# Editing a minibinder against a phage HP1 protein

The target is the uncharacterized 19.2 kDa protein from the rep-hol intergenic region of Haemophilus phage HP1: MATVKKMLYQQLTAFLLTKLPKRYHGNFYSWIEDGKLLNEGRQVTENGIEVCHLSYNGVFHFEALPFNEISPAYLMAHIQVWVNENDPMRDVLDESEIPFDLDIIDDNTTDLIFTIAFREPLTAMEDNEGELKIDGVNYRLDEIEVFTAEEIDVVVRVEHEHPNGD

The starting design is a 70-residue helical minibinder: METRKEQAERLYQRMIERAEKYVEEGSFEEENQHFLRSYAKIIAQLGYYSLEDLIEEIKAYKEEYEERNQ

Backbone model:
Amino acid sequence: MATVKKMLYQQLTAFLLTKLPKRYHGNFYSWIEDGKLLNEGRQVTENGIEVCHLSYNGVFHFEALPFNEISPAYLMAHIQVWVNENDPMRDVLDESEIPFDLDIIDDNTTDLIFTIAFREPLTAMEDNEGELKIDGVNYRLDEIEVFTAEEIDVVVRVEHEHPNGD
Amino acid sequence: METRKEQAERLYQRMIERAEKYVEEGSFEEENQHFLRSYAKIIAQLGYYSLEDLIEEIKAYKEEYEERNQ
């Protein structure tokens, strides 16, 4: 049975939602930019292959963060720890730093943006009926649970999620 | 509960308020433009505004800033 695998930025998005109160979820946005296919990392595994590596920037925008309730330092720490624990490429990336920008809106709120470079394998499983043929062997891409940007970006989808005061 | 359209309008008003603040304070530098572009991308993704129109609005504020600071 194929294992569902989310991109690292999707995994981090889901993690951050667990660290944010539900009333704030409508103010948190994530997406990717500057995606590239890198022709490297052709590692064959027991029943699969790394087709290439994906290189991209995950962007995480905390809009109008109530910084007296949700500390920017708390988010910074959780992001850094999560990346260190969950991104096996972090130690070998040339740009392992995580830039952030912060702009105060008023006495109680700020905008905060993190931009995180990710590099991860795009994997396929060996499959006699797979449409990818690599060195004489047929593969299919690992099926992922389909999350459109609108569906998996919970903050974009909050318009019908909960009554006020969740 | 906020609808998707109401969310887009709220973020649009926030983008405009931030742009006006940057013009008034003379702080329309690259880091602050980054926030405006981020708002534009989010707003456009919600489906009620075009990214091209939002970028043109940001450009108009940049021109206003440049005229004030010549």

Every structure and every verdict on binding here comes from prediction, with nothing measured.

The site lies mostly on the target's β-strands. One part is aromatic, built from target Tyr29, Trp31 and His61, with acidic Glu33 and Glu63 nearby. The other sets target Ile113 among Asp101, Asp103 and Asp111. At the start, the binder's second helix lays Phe35, Ser38, Tyr39 and Ile42 across this surface, while its first helix reaches the carboxylates with Arg10, Arg14 and Arg18. Each step edits the best design so far, called the parent, and is judged against it. All edits are in the binder.

1. Swapped into the starting design, p.Met1Glu + p.Arg18Lys improves predicted binding. Binder position 1 makes no stable contact as either residue. On the first helix, Lys18 keeps the salt bridges that arginine makes to target Asp103 and Asp111, though it no longer packs against Asp103. Binder Lys21 gains its own bridge to that aspartate, and binder Lys41 settles against target Trp31. The contacts of binder Leu11 with target Tyr29 and binder His34 with target Asp101 drop out. The slimmer lysine may let two cations share one acid, but neither edit is tested alone. Both are carried forward.

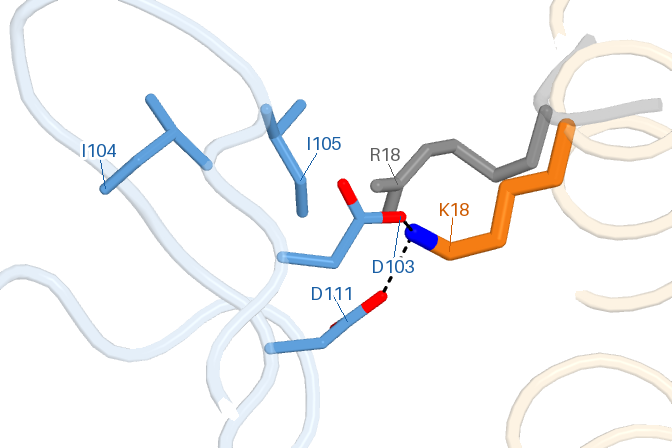
The p.Arg18Lys edit beside target Asp103 and Asp111, with the old side chain in gray, the new one in orange and target residues in blue. Here and below, any dashes link polar atoms that lie close in one sampled model; only those that persist from model to model count as bonds in the text.

2. The model estimates that p.Leu11Arg + p.Tyr22His + p.Ile42His greatly weakens binding. The variant cannot be placed reliably, so only the parent's contacts are informative. There, binder Leu11 rests on target Glu63, binder Tyr22 hydrogen-bonds to target Asp103, and binder Ile42 sits against target Tyr29, Trp31 and His61. Making both aliphatic side chains polar while shortening the hydrogen-bond donor plausibly loosens several parts of the interface at once. The parent stays.

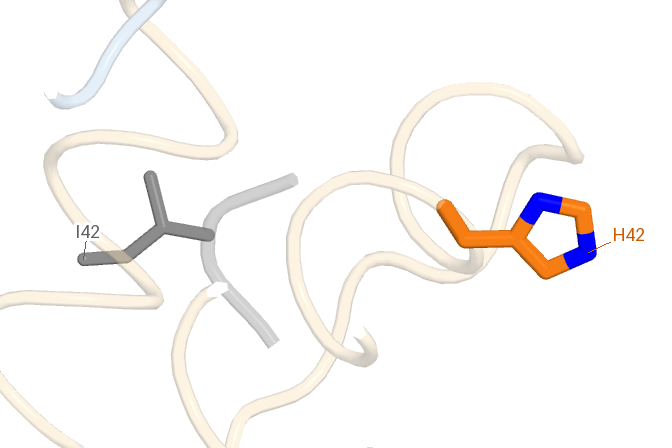
The p.Ile42His edit, with the parent overlaid on the variant and no target residue near enough to draw.

3. Predicted affinity for the p.Ser38Phe + p.Ile42His + p.Tyr48His variant goes down. Binder Phe38 packs against target Trp31, Val59 and Ile113 but gives up the serine's hydrogen bond to target His61. Binder His42 bonds to that histidine instead and lies along target Asn27, Phe28 and Tyr29, losing the tryptophan contact. Position 48, in a binder loop, stays off the target. The binder shifts, and its Gln7 loses hydrogen bonds to target Gly26 and Tyr29. The added bulk may unseat the helix, though the blame cannot be divided, and none of these edits is kept.

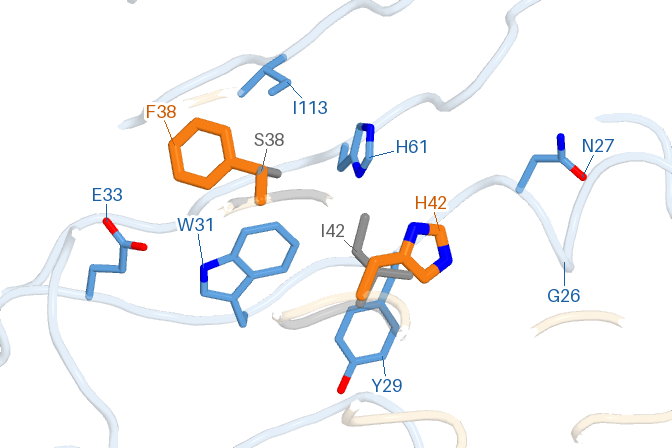
The p.Ile42His and p.Ser38Phe edits among target Asn27, Tyr29, Trp31, His61 and Ile113, with the parent overlaid on the variant.

4. Introduced into the parent, p.Gln70Asn leaves modelled binding about where it is. This is the binder's last residue, and neither amide engages the target steadily. Elsewhere, binder Gln45 picks up contact with target Glu159, and binder Glu31 comes close to the like charge of target Asp101. Neither change has an obvious link to a shorter terminal side chain. The edit is dropped.

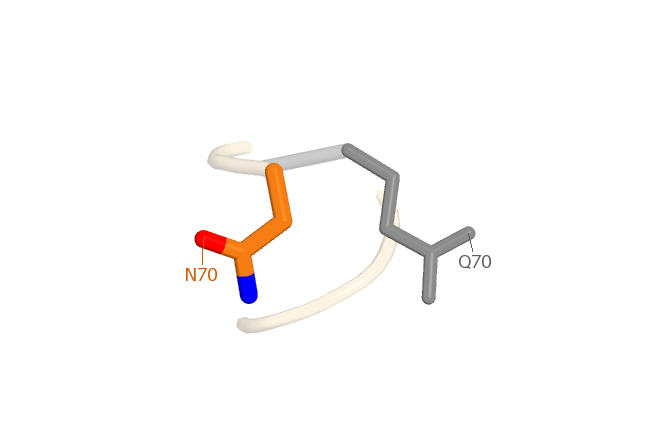
The p.Gln70Asn edit, with no target residue within drawing distance.

5. By the model's estimate, p.Lys41Arg makes no real difference to binding. Binder Lys41 both leans on target Trp31 and pairs with target Glu33, whereas the arginine here keeps only the packing. The pose moves, the binder's N-terminal residues meet the target's C-terminal stretch, and binder Gln7 loses its bond to the backbone of target Gly26. Either long cation suits an indole ring, and the other gains and losses may cancel. The parent is retained.

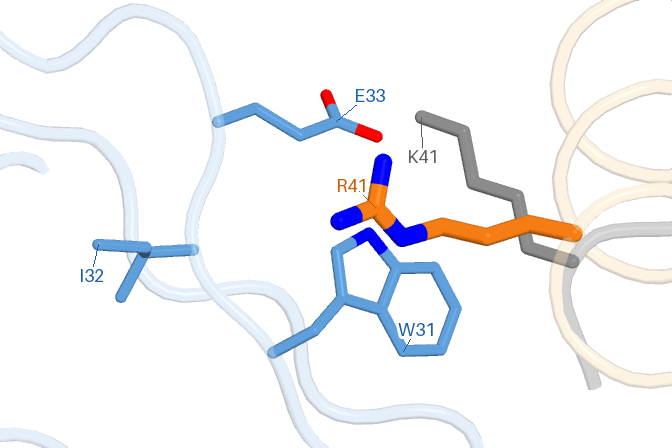
The p.Lys41Arg edit next to target Trp31, Ile32 and Glu33.

6. Predicted affinity for p.Phe35Trp stays about the same. Binder Phe35 already covers target Asp101, Leu102, Asp103, Asp111 and Ile113, and the larger ring extends this to target His61 and Leu112. The binder's N-terminus gains hydrogen bonds, but its Lys21 loses the salt bridge to target Asp103. There is evidently room for tryptophan, yet covering more of this largely acidic patch brings no net reward. The parent keeps phenylalanine.

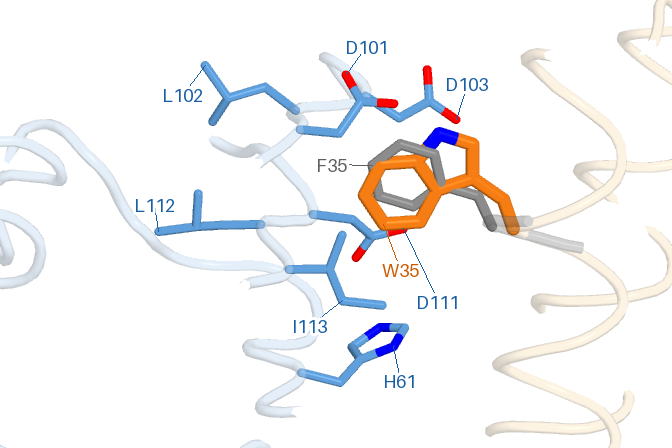
The p.Phe35Trp edit over target His61, Asp101, Asp103, Asp111 and Ile113.

7. Placed in the parent, p.Leu46Val severely impairs predicted binding. Binder Leu46 has no lasting contact with the target, yet the variant has no trustworthy pose, so the contacts do not explain the result. Valine is β-branched and a poorer helix former than leucine, and it may disturb the second helix or the binder's own packing. The edit is discarded.

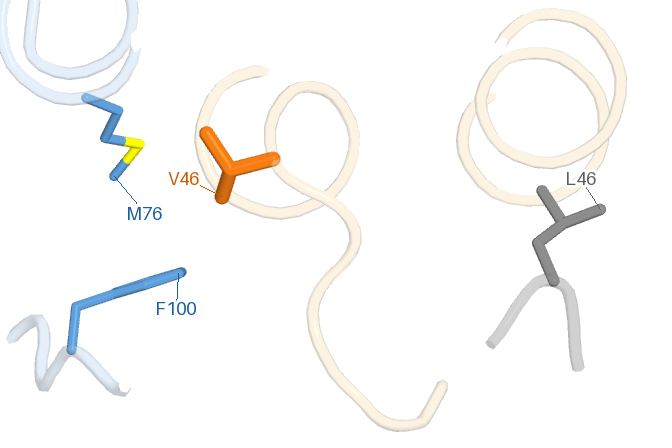
The p.Leu46Val edit with target Met76 and Phe100, the parent superposed on the variant.

8. The model puts binding far lower for p.Tyr39His + p.Tyr48Lys. No dependable complex emerges. In the parent, binder Tyr39 packs against target His61, Glu63 and Asp111 and hydrogen-bonds to the last of these, while binder Tyr48 is outside the interface. Histidine probably lacks the reach to do both jobs, which makes position 39 the likelier cause, although an effect of the loop edit cannot be excluded. The parent stands.

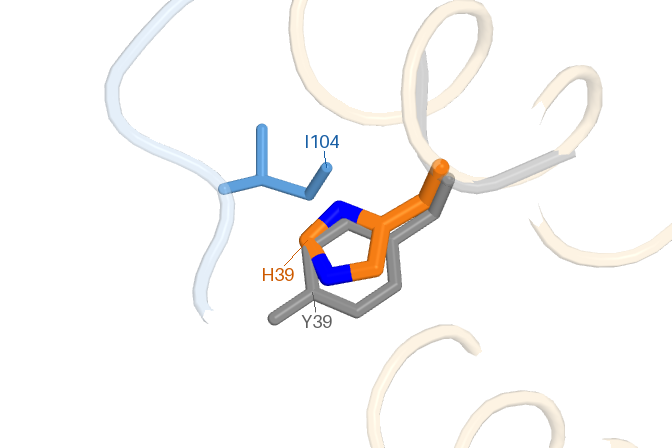
The p.Tyr39His edit with target Ile104, the parent superposed on the variant.

9. Computed affinity for p.Tyr39Lys + p.Lys41Tyr falls steeply. The binder's placement is again uncertain. A lysine at binder position 39 might seem a good partner for target Glu63 and Asp111, but it removes the ring that packs against them. Tyrosine at binder position 41 also forfeits the charge that pairs with target Glu33. Taken with step 8, this suggests that the tyrosine at 39 matters, though neither step isolates it. Both edits are left behind.

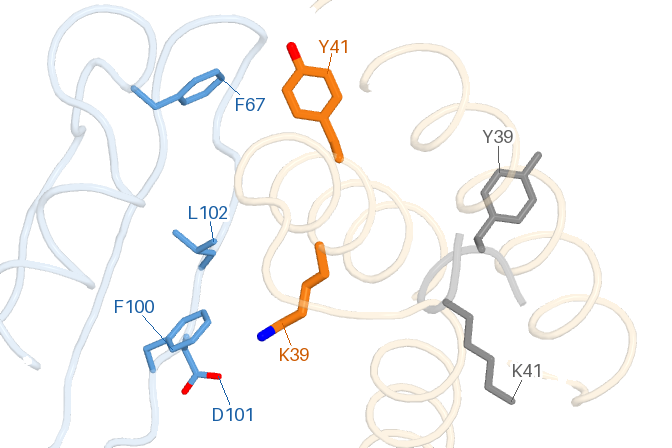
The p.Tyr39Lys and p.Lys41Tyr edits with target Phe67, Phe100, Asp101 and Leu102, the parent overlaid on the variant.

10. Made in the parent, p.Lys18Arg + p.Ile42Trp sharply reduces expected binding. The model offers no credible arrangement from which to read new contacts. Arginine at binder position 18 bridges target Asp103 and Asp111 in the starting design, so suspicion falls mainly on the tryptophan. Binder Ile42 fits against target Tyr29, Trp31 and His61, and an indole may be too large to sit among those rings. The parent is unchanged.

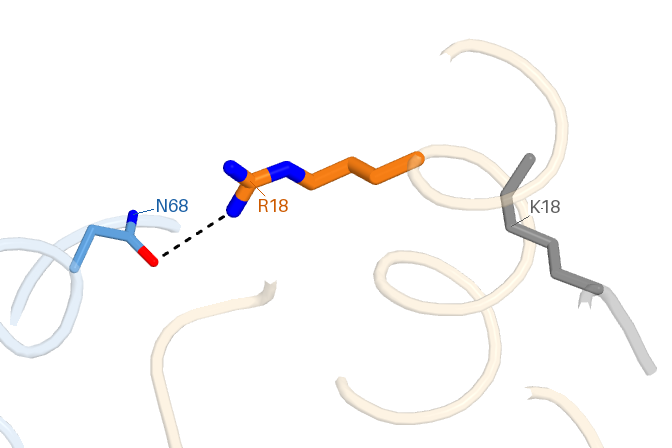
The p.Lys18Arg edit with target Asn68, the parent overlaid on the variant.

11. The model estimates that p.Gln7Lys + p.Phe35Ile + p.Lys41Arg strengthens binding. Binder Lys7 preserves the hydrogen bonds to target Tyr29 and the Gly26 backbone while bringing positive charge to an acidic site. Binder Ile35 covers a smaller patch, target Asp101, Asp103 and Ile113, and binder Arg41 again lies on target Trp31 without the salt bridge. As the pose adjusts, binder His34 bonds to target Asp101, and target Glu63 trades its bridge with binder Arg10 for a hydrogen bond with binder Tyr39. Since p.Lys41Arg alone is neutral in step 5, the gain probably involves one or both of the other edits. All three enter the parent.

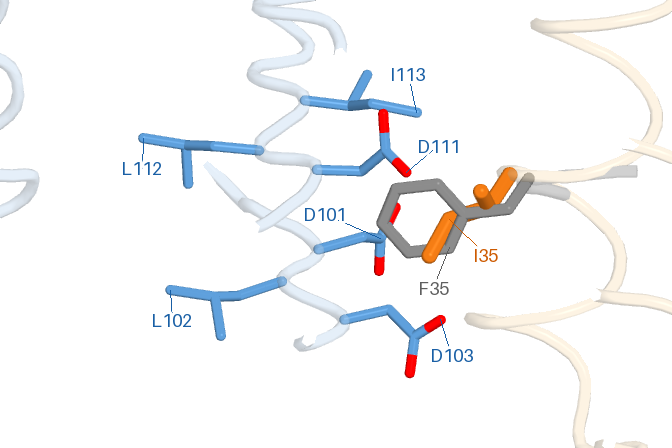
The p.Phe35Ile edit over target Asp101, Asp103, Asp111 and Ile113.

12. Predicted affinity for p.Lys5Glu + p.Glu29Asp is essentially unchanged. Neither binder position holds on to the target before or after. Binder Lys7 gains a salt bridge to target Asp153 and binder Arg41 a hydrogen bond to target His160, while binder Glu31 again approaches the like charge of target Asp101. These peripheral changes seem to add up to little, and the edits are not adopted.

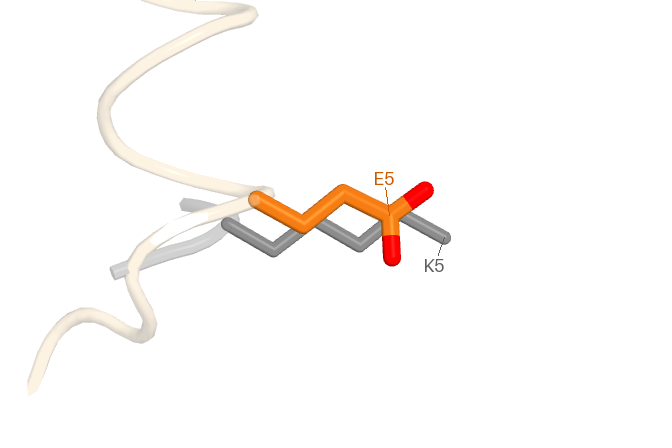
The p.Lys5Glu edit, with no target residue close enough to show.

13. Swapped into the parent, p.Lys7Glu + p.Arg41Asn + p.Gln45Asp causes a large loss of predicted binding. The variant finds no convincing position on the target. Glutamate at binder position 7 cannot donate a hydrogen bond to the backbone of target Gly26, and asparagine at 41 offers little length to lay over target Trp31. Binder Gln45 only grazes target Ile152 and Asp153, but an aspartate there could face a like charge. The overall swing toward negative charge plausibly repels this acidic surface. The parent stays.

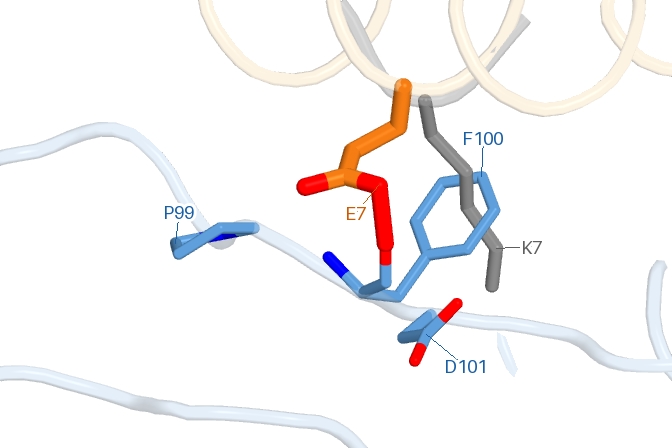
The p.Lys7Glu edit with target Pro99, Phe100 and Asp101, the parent superposed on the variant.

14. In the model's estimate, p.Glu31Ser improves binding. Binder Glu31 lies against target Asp101, one acid on another, a pairing that shows up as a close approach of like charges in steps 4 and 12. Serine removes the charge and hydrogen-bonds to that same aspartate, with an accompanying shift in pose. This single edit earns the credit, most likely by turning a repulsion into an attraction, and it is carried forward.

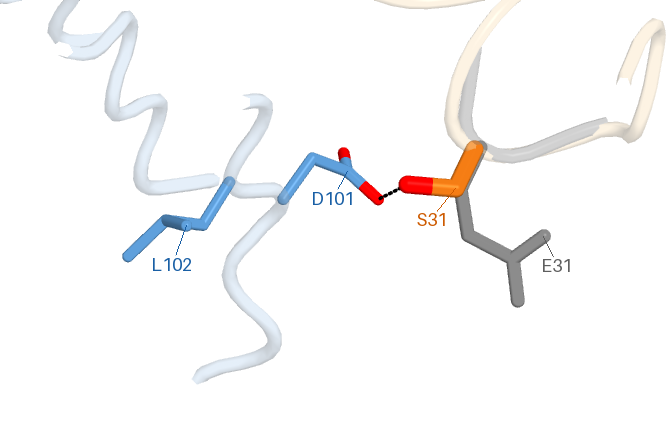
The p.Glu31Ser edit beside target Asp101 and Leu102.

15. Expected affinity for p.Lys18Arg + p.Ser31Lys drops. Locally both look attractive. Binder Arg18 keeps the bridges to target Asp103 and Asp111 and adds packing and a backbone hydrogen bond at Asp103. Binder Lys31 gives up the serine's hydrogen bond but reaches over target Asp101 to the Leu102 backbone and the Asp103 carboxylate. However, binder Lys21 loses its hold on target Asp103 and Ile104, and binder Ile35 leaves target Asp101. The long cations may be crowding one aspartate and displacing existing partners. Neither edit is kept.

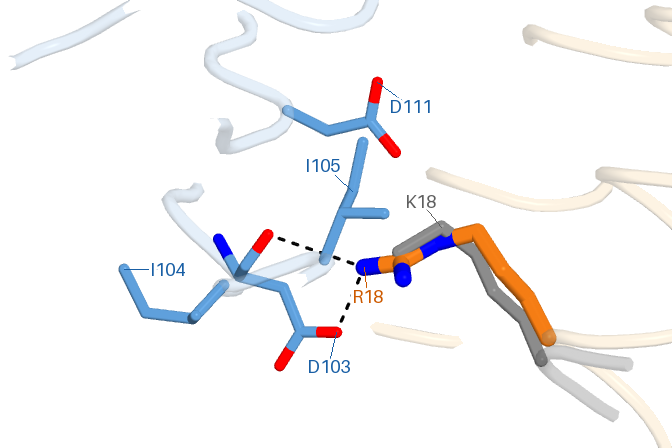
The p.Lys18Arg edit beside target Asp103, Ile104, Ile105 and Asp111.

16. Built into the parent, p.Lys21Arg + p.Gln45Ser boosts modelled binding. Binder Arg21 keeps the salt bridge to target Asp103 but lacks the lysine's bond to the backbone of target Ile104. Binder Ser45 gives up the glutamine's packing against target Val155. These losses do not account for the gain; a guanidinium may pair better with the carboxylate, but that is conjecture. The two edits go forward together.

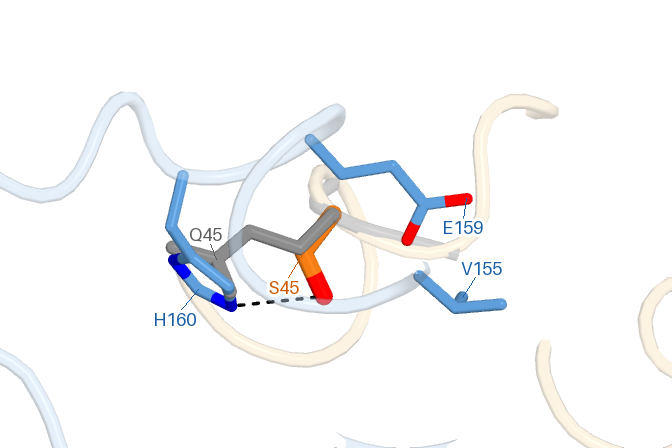
The p.Gln45Ser edit with target Val155, Glu159 and His160.

17. The model finds that p.Arg4Leu + p.Lys5Glu + p.Glu63Lys hardly alters binding. The last edit concerns the binder's own Glu63, on its third helix, and none of the three positions has a persistent target contact in either form. Binder Arg41 gains a bridge to target Glu159 and binder Ser45 touches target Asn164. As in earlier steps, new contacts with the target's C-terminal stretch come without a clear benefit. The parent is retained.

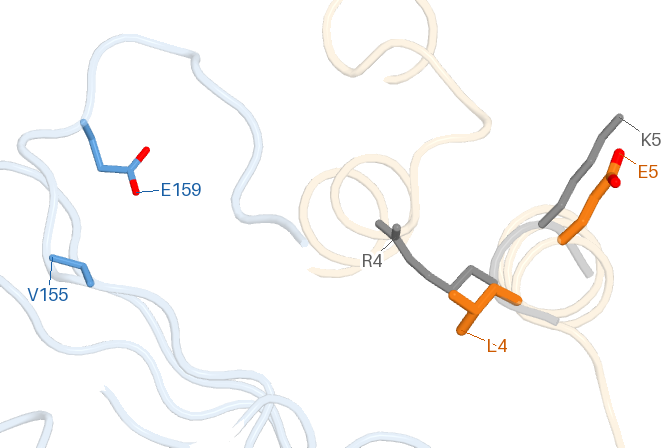
The p.Arg4Leu and p.Lys5Glu edits with target Val155 and Glu159.

18. Predicted affinity for p.His34Arg goes up. Binder His34 hydrogen-bonds to target Asp101, and arginine converts that contact into a salt bridge. Binder Arg21 also picks up the bond to the backbone of target Ile104. Histidine is mostly uncharged at neutral pH, so a full positive charge is plausibly the better partner for this aspartate. The edit is kept.

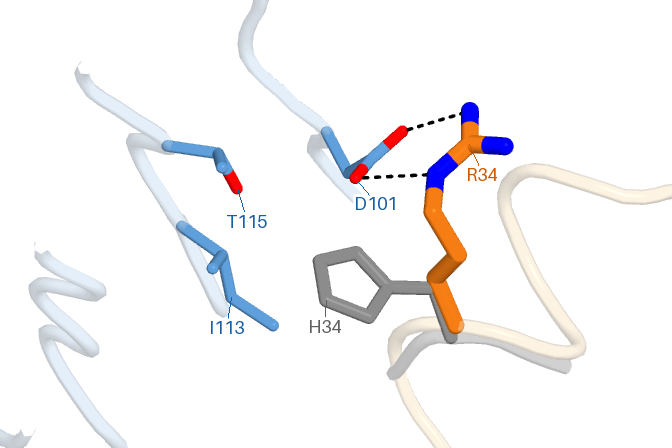
The p.His34Arg edit beside target Asp101, Ile113 and Thr115.

The best design overall is the product of step 18: EETRKEKAERLYQRMIEKAERYVEEGSFEESNQRILRSYARIIASLGYYSLEDLIEEIKAYKEEYEERNQ

It carries p.Met1Glu + p.Gln7Lys + p.Arg18Lys + p.Lys21Arg + p.Glu31Ser + p.His34Arg + p.Phe35Ile + p.Lys41Arg + p.Gln45Ser. Its predicted binding is far better than that of the starting design, and its interface is modelled with confidence. In this complex, binder Arg41 pairs with target Glu33 as well as lying on Trp31, and binder Ser45 rests against target Ile152.

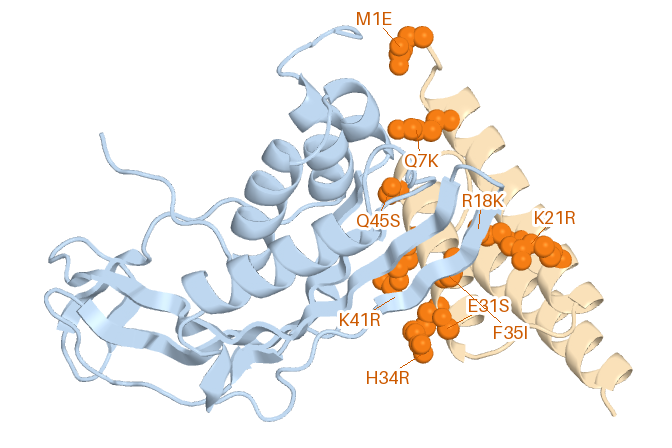
The whole final complex, with the target in pale blue, the binder in pale orange and side chains that differ from the start as orange spheres.

The predictions favor a binder that meets the target's acids with well-spaced cations and hydrogen-bond donors. On the first helix, that means Arg14 for target Glu63, Lys18 for target Asp103 and Asp111, and Arg21 and Tyr22 for target Asp103. Binder Leu11 adds packing, and a donor at position 7 holds target Gly26 and Tyr29. The cleanest evidence concerns target Asp101, where binder Ser31 and Arg34 each improve predicted binding as single edits.

Along the second helix, the predictions favor fit over bulk. The binder does best with a hydrophobic residue at 35, where isoleucine suffices, a small hydroxyl at 38 for target His61, and tyrosine at 39 between target Glu63 and Asp111. It also uses a long cation at 41 over target Trp31 and a compact aliphatic residue at 42 in the aromatic patch, although most of these preferences rest on combined edits. Binder Leu46 is worth preserving even though it makes no steady target contact. The designs to avoid are those that put acids on the binding face, large rings at 38 or 42, or further cations around target Asp103.